The target was the halobacterial output domain-containing protein from Natrialbaceae.

Target sequence: MARDNELVLEITEAVAEREGVDIIELESSLHEAIDTEALESLLATPGVEASVTFTYCGYTVEVDGDGEIRVSEPTPDATPTKAKA

Starting nanobody, numbered sequentially: QVQLVESGGGLVQPGGSLRLSCAASGIISSSYYAGWYRQAPGKQRELVARSRNERFIKYADSVKGRFTISRDNDKSTVYLQMNSLKPEDTAVYYCNIRSAIRYDGEGPESWGQGTQVTVSS

In silico complex, binder last:
């Protein structure tokens, strides 16, 4: 059947827009940040009131059961140490 | 800015039907919720129906089974088929289009000016 990956594309496009790049220029795919099949399966549940929050390309992404996507900018002081390798 | 123009309201007897249309001046994609709200005098505006695509459709409990929302993205138009109308459906009906994608809590949203629906014997 036709693909039902609208959420995956919309999340990727939303982050690319925040980065100011085309989606092909993003350094990582959404699959690297979250299991996209699990995300789609969870949100396909009728009447679900859950939301899923994860980090993608440095942004906080939240998706709820109504399909609303919220992208928050990176927090500049969210890096507590310089020792990260 | 997207401008919204509603049409199709009017006076109808109980049990009758009306079809509301909302023409948008811009693109309505699957990334926007498009829907209808209504407000009766002295009451708060309430959601009637909204749709993003076939998967994300919501109706107020009071209209389930009687109203059907649909969209024609090629014509940038949203429809509300209202069947089995009751006097309590009397209200001004407003078209609303808002982004399903929000950035830092913000996103585009537009409202129409409203169309009156009156259900009266």
């Amino acid at each position: 059947m036709a693909r039902d990956n609208e959420l995956v594309l919309e999340i990727t496009e939303a982050v690319a827009e925040r980065e100011g790049v085309d989606i092909i220029e993003l350094e990582s795919s959404l699959h690297e940040a979250i299991d996209t099949e699990a995300l789609e399966s969870l949100l396909a549940t009728p009447g679900v009131e859950a939301s899923v929050t994860f980090t993608y390309c440095g942004y906080t992404v939240e998706v709820d059961g109504d399909g609303e996507i919220r992208v928050s900018e990176p927090t500049p002081d969210a890096t507590p140490t310089k020792a990260k390798a | 800015q997207v401008q919204l123009v509603e049409s199709g309201g009017g006076l109808v007897q109980p049990g009758g039907s009306l079809r509301l249309s909302c023409a948008a001046s811009g693109i309505i994609s699957s990334s926007y919720y498009a829907g209808w709200y209504r407000q009766a005098p002295g009451k708060q505006r309430e959601l009637v129906a909204r749709s993003r695509n076939e998967r994300f459709i919501k109706y107020a409990d009071s209209v389930k089974g009687r109203f059907t929302i649909s969209r024609d993205n090629d014509k940038s138009t949203v429809y509300l088929q209202m069947n089995s109308l009751k006097p309590e459906d009397t209200a001004v009906y407003y078209c609303n289009i808002r982004s399903a994608i929000r950035y830092d809590g913000e996103g585009p949203e537009s409202w129409g000016q409203g169309t009156q629906v009156t259900v009266s014997s």

All structures and binding changes here came from computer prediction rather than from experiments.

The first mutant combined S30Y, R55W, F56W and Y103H, and came out ahead in the prediction. In the binder's CDR2, Trp55 traded a salt bridge to the target's Glu40 for packing on Ala2 and Arg3, while Trp56 added Leu7 to the old Asp66 and Gly67 contacts. In CDR1, Tyr30 lost serine's hydrogen bond to target Glu6. In CDR3, His103 lay against the target's Ala14, Arg18 and Val71 and hydrogen-bonded to Glu17, as tyrosine had. The broader aromatic packing may have helped, and all four swaps entered the working design.

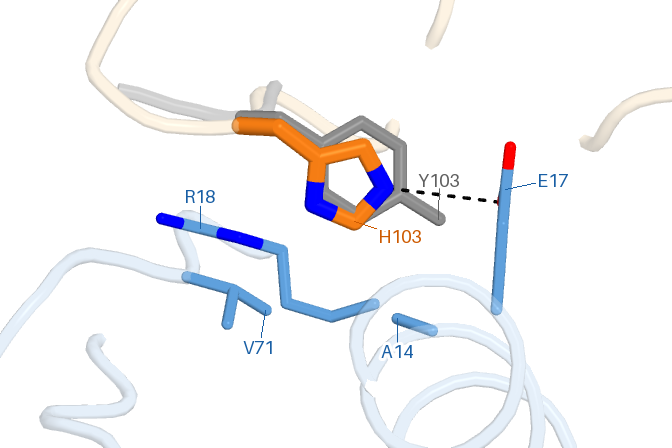
Y103H beside target Ala14, Glu17, Arg18 and Val71, with the old side chain gray, the new one orange and target residues blue. Throughout, dashed lines are the polar contacts of just the one model drawn; the text goes by what most predictions agree on, which may be fewer bonds.

Reverting one swap, H103Y, was predicted to impair binding. Tyrosine touched the same target residues but made no hydrogen bond to Glu17. Since it had made that bond in the starting design, the contacts gave no firm explanation. Histidine stayed.

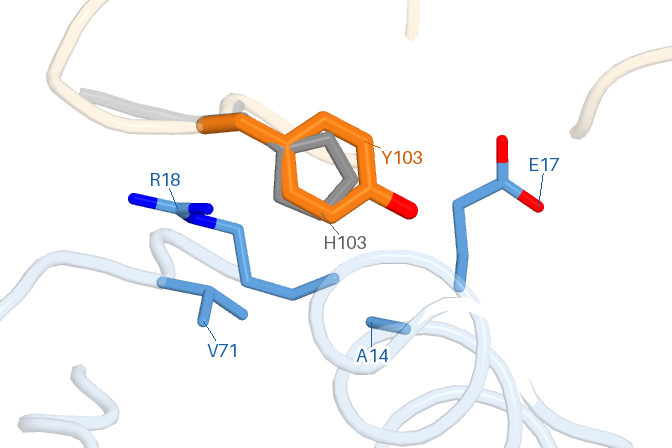
H103Y with target Ala14, Glu17, Arg18 and Val71.

R50V with I101L came out far behind in the prediction. No reliable complex emerged. Valine could not replace the salt bridge from CDR2's Arg50 to target Asp66, and leucine reshaped a CDR3 side chain that had rested on target Ala14 and Ile69. Either could have been responsible.

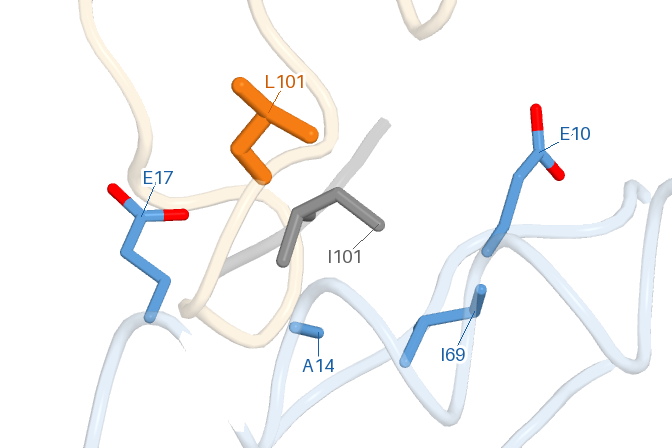
I101L overlaid on the earlier pose, near target Glu10, Ala14, Glu17 and Ile69.

A100T left predicted binding about the same and was not kept. This CDR3 residue paired with the target's Ile69 through a backbone hydrogen bond, which threonine made just as alanine had.

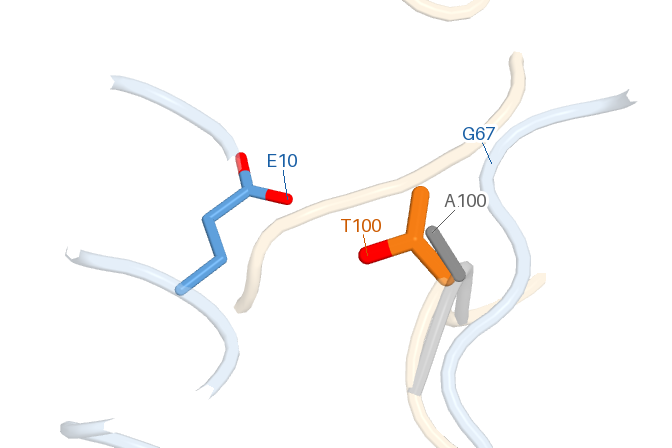
A100T near target Glu10 and Gly67.

W55R, W56F, R98D and H103Y together came out behind in the prediction. The binder's Arg55 only grazed target Ala44, and Phe56 retained just the Asp66 contact. In CDR3, Asp98 gave up arginine's salt bridge to target Glu68, unsurprisingly for two acids. Tyr103 did hydrogen-bond to Glu17 this time. The set was dropped, with no way to apportion the loss.

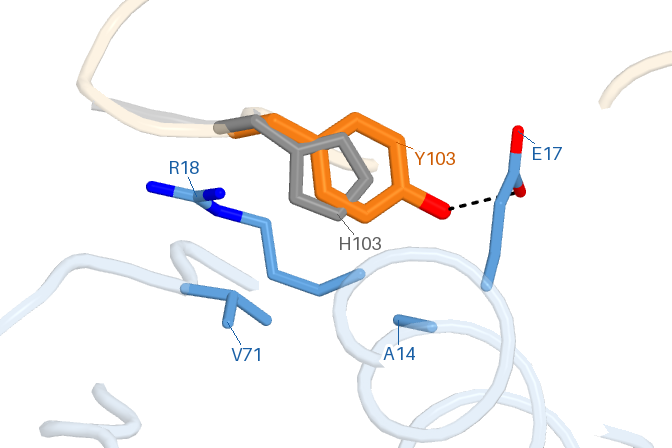
H103Y among target Ala14, Glu17, Arg18 and Val71.

Pairing N53L with R102F was predicted to impair binding severely, and the binder's placement became uncertain. CDR2's Asn53 had hydrogen-bonded to target Glu6. CDR3's Arg102 had formed a salt bridge with Glu68, packed on Glu68 and Arg70, and made backbone bonds to Ile69 and Val71. Neither new side chain could supply the polar contacts of the old one.

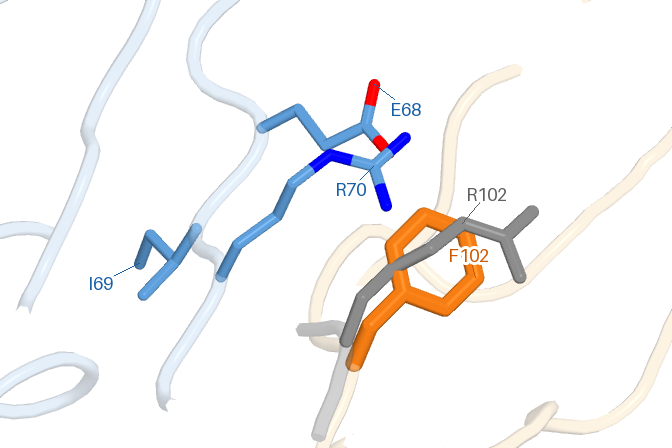
R102F beside target Glu68, Ile69 and Arg70.

R98Y alone fell far behind in the prediction. With no trustworthy pose to inspect, the likeliest reading was that a bulky, neutral ring was a poor substitute for the arginine paired with target Glu68.

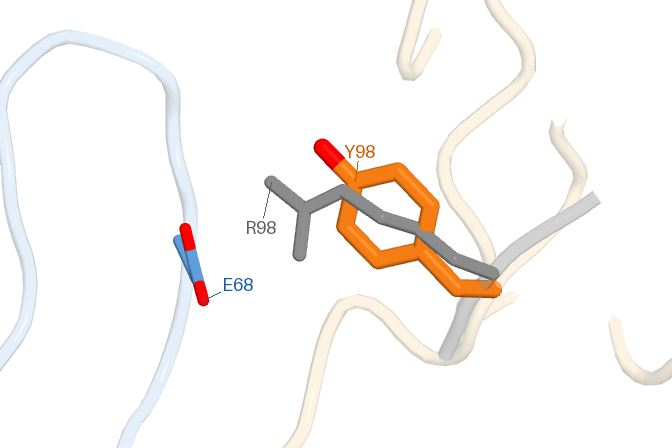
R98Y and target Glu68.

The mutant carrying W56Y, I101Y, H103Y and D104G was predicted to bind far worse, and it found no dependable docking position. The swaps altered three packing residues and removed the salt bridge from CDR3's Asp104 to target Arg18. Glycine might also have loosened a backbone that had bonded to target Val71, but no single cause could be picked out.

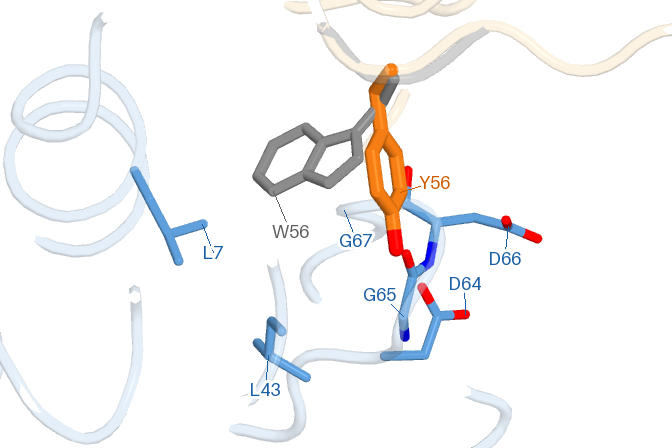
W56Y overlaid on the earlier pose, with target Leu7, Leu43, Asp64, Gly65, Asp66 and Gly67.

With R98P, predicted binding dropped sharply and the pose was unresolved. Proline removed the charge facing target Glu68 and would also constrain the base of CDR3. The earlier Asp98 mutant had kept a pose without that salt bridge, so shape probably mattered here as well as charge.

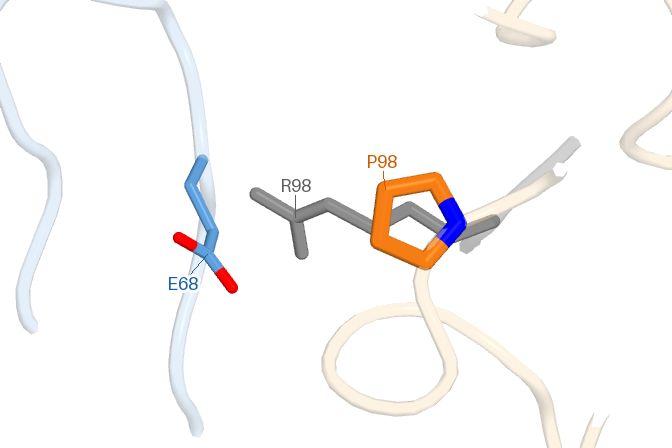
R98P overlaid on the earlier pose, near target Glu68.

N53D, R98Y, I101T and R102K as a group came out far behind in the prediction, with no credible complex. Judging from the old contacts, Asp53 would put an acid beside target Glu6, and Thr101 would offer less nonpolar surface to Ile69, although Lys102 preserved a positive charge. R98Y had been enough for such a loss by itself, so little could be learned about the others.

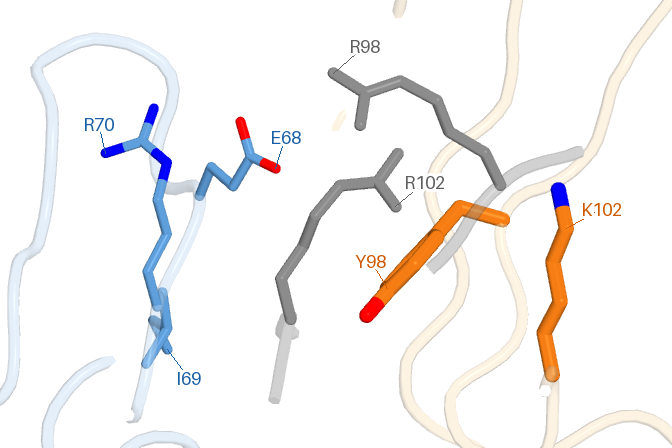
R102K and R98Y overlaid on the earlier pose, with target Glu68, Ile69 and Arg70.

Combining S31Q and R98N was predicted to impair binding greatly. The binding mode could not be established. CDR1's Ser31 had hydrogen-bonded to target Glu10, and glutamine's extra length may not have suited that spacing. Asn98, meanwhile, was short and neutral where arginine had reached target Glu68.

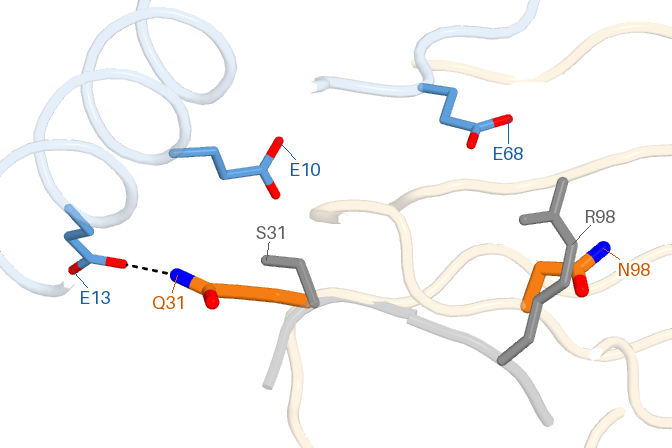
S31Q and R98N with target Glu10, Glu13 and Glu68.

Y33F, in CDR1, came out ahead in the prediction and joined the working design. Removing the hydroxyl ended hydrogen bonds to the target backbone at Asp66 and Glu68, but the ring still packed on both residues and now touched Gly67. Perhaps it settled more comfortably without having to position a polar group. The binder's His103 also lost its bond to target Glu17, so that bond appeared dispensable.

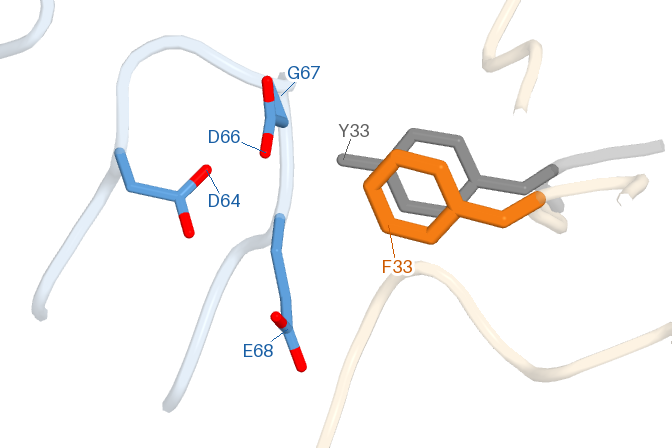
Y33F against target Asp64, Asp66, Gly67 and Glu68.

D104E made no real difference to predicted binding. The longer acid kept the salt bridge to target Arg18 and the bonds to the Val71 and Glu73 backbone, adding some packing on Arg18 and Ser72. Either acid seemed to serve, and aspartate remained.

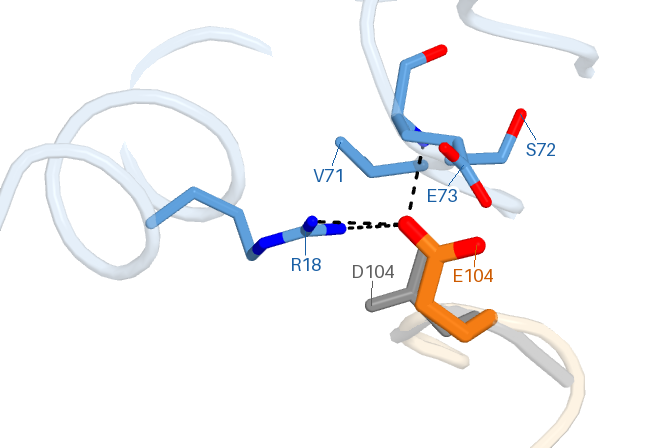
D104E with target Arg18, Val71, Ser72 and Glu73.

W56M plus R102M was predicted to improve binding, and both were carried forward. The binder's Met56 touched only target Gly67, a smaller footprint than tryptophan's. Met102 gave up the salt bridge to target Glu68 but lay across Glu68 and Arg70, with its backbone bonds to Ile69 and Val71 intact. A flexible, uncharged chain plausibly suited a spot flanked by opposite charges, particularly with Arg98 still available to Glu68. Neither swap was tested alone, though.

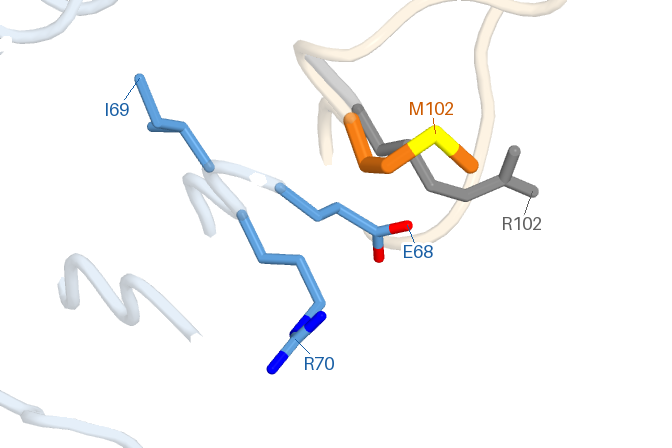
R102M beside target Glu68, Ile69 and Arg70.

R52K with I101M came out behind in the prediction and was set aside. In CDR2, Lys52 reproduced arginine's salt bridge to target Glu10 and its contacts with Gly67. Met101 packed on target Ala14 instead of Ile69. Leaving Ile69 may have been costly, or lysine may have held Glu10 less well. Extra contacts from the binder's Tyr30 and His103 did not make up the difference.

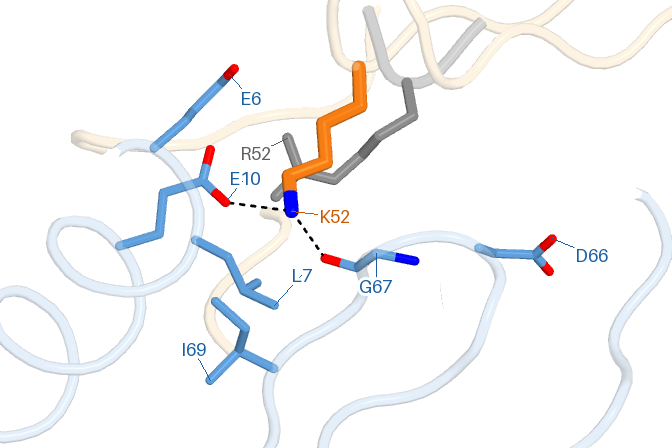
R52K with target Glu6, Leu7, Glu10, Asp66, Gly67 and Ile69.

F33R and D104Q together were predicted to impair binding heavily. Despite its complementary charge, the binder's Arg33 scarcely reached target Asp66 and Glu68, where the ring had packed. Gln104 kept the bonds to the target backbone but lost the Arg18 salt bridge, and His103 slipped off target Val71. Both ring packing and charge pairing were lost, and either could have mattered.

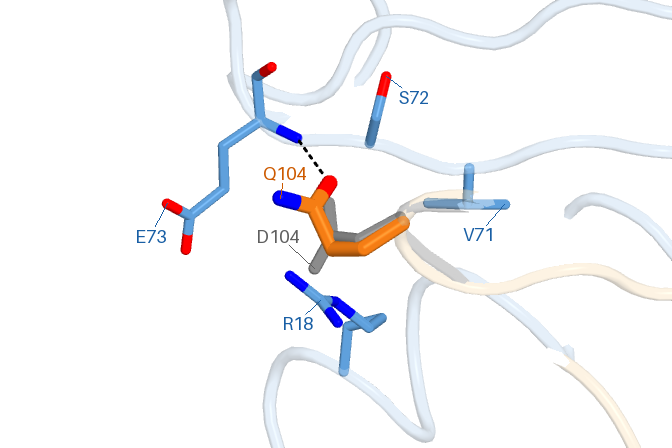
D104Q near target Arg18, Val71, Ser72 and Glu73.

The mutant with F33L, R52Y, N53H and A100V landed far behind in the prediction. Its position on the target was too uncertain to read contacts from. The swaps removed the ring over target Asp66 and Glu68 and the charge paired with Glu10, while adding bulk near Glu6 and Ile69. Their separate effects remained unknown.

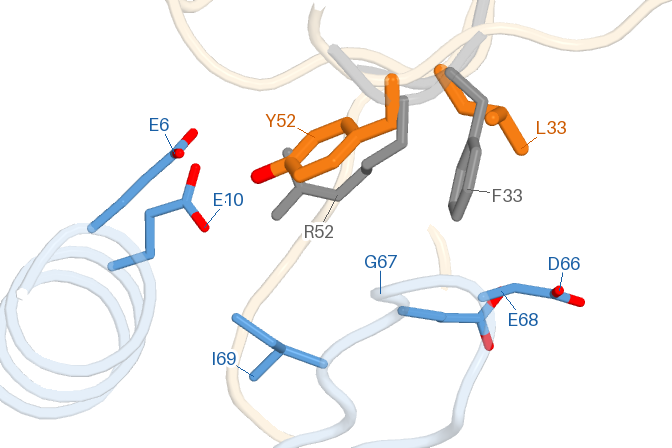
R52Y and F33L overlaid on the earlier pose, with target Glu6, Glu10, Asp66, Gly67, Glu68 and Ile69.

The best design overall was therefore the one reached with W56M and R102M. Relative to the start, it carried S30Y, Y33F, R55W, F56M, R102M and Y103H. It came out far ahead of the starting nanobody in the prediction, with a confidently modelled interface.

Final sequence: QVQLVESGGGLVQPGGSLRLSCAASGIISYSYFAGWYRQAPGKQRELVARSRNEWMIKYADSVKGRFTISRDNDKSTVYLQMNSLKPEDTAVYYCNIRSAIMHDGEGPESWGQGTQVTVSS

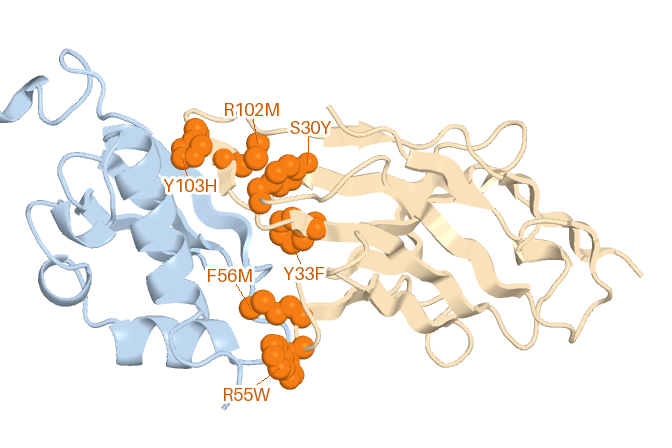
The whole final complex, with the target pale blue, the binder pale orange and side chains that differ from the start as orange spheres.

For this target, the predictions favored a CDR3 running along the strand at Ile69 and Val71, held by backbone bonds from binder residues 100, 102 and 104. Charge pairs surrounded it: the binder's Arg98 with target Glu68, Arg50 and Lys58 with Asp66, Arg52 with Glu10, and either acid at 104 with Arg18. The case for Arg98 was strongest, since every mutant replacing it fell behind, including two single swaps.

For packing, the predictions preferred phenylalanine to tyrosine at binder position 33, and histidine to tyrosine at 103. The best design also had Ile101 on target Ile69, Trp55 on Ala2 and Arg3, Met56 on Gly67 and Met102 across Glu68 and Arg70, though those choices were only tested in groups. Position 100 tolerated alanine or threonine. They argued against replacing Arg98 and, less directly, against removing the ring at 33 or the charges at 50, 52 and 104. Nor did they favor keeping every polar contact, as both Phe33 and Met102 had given some up.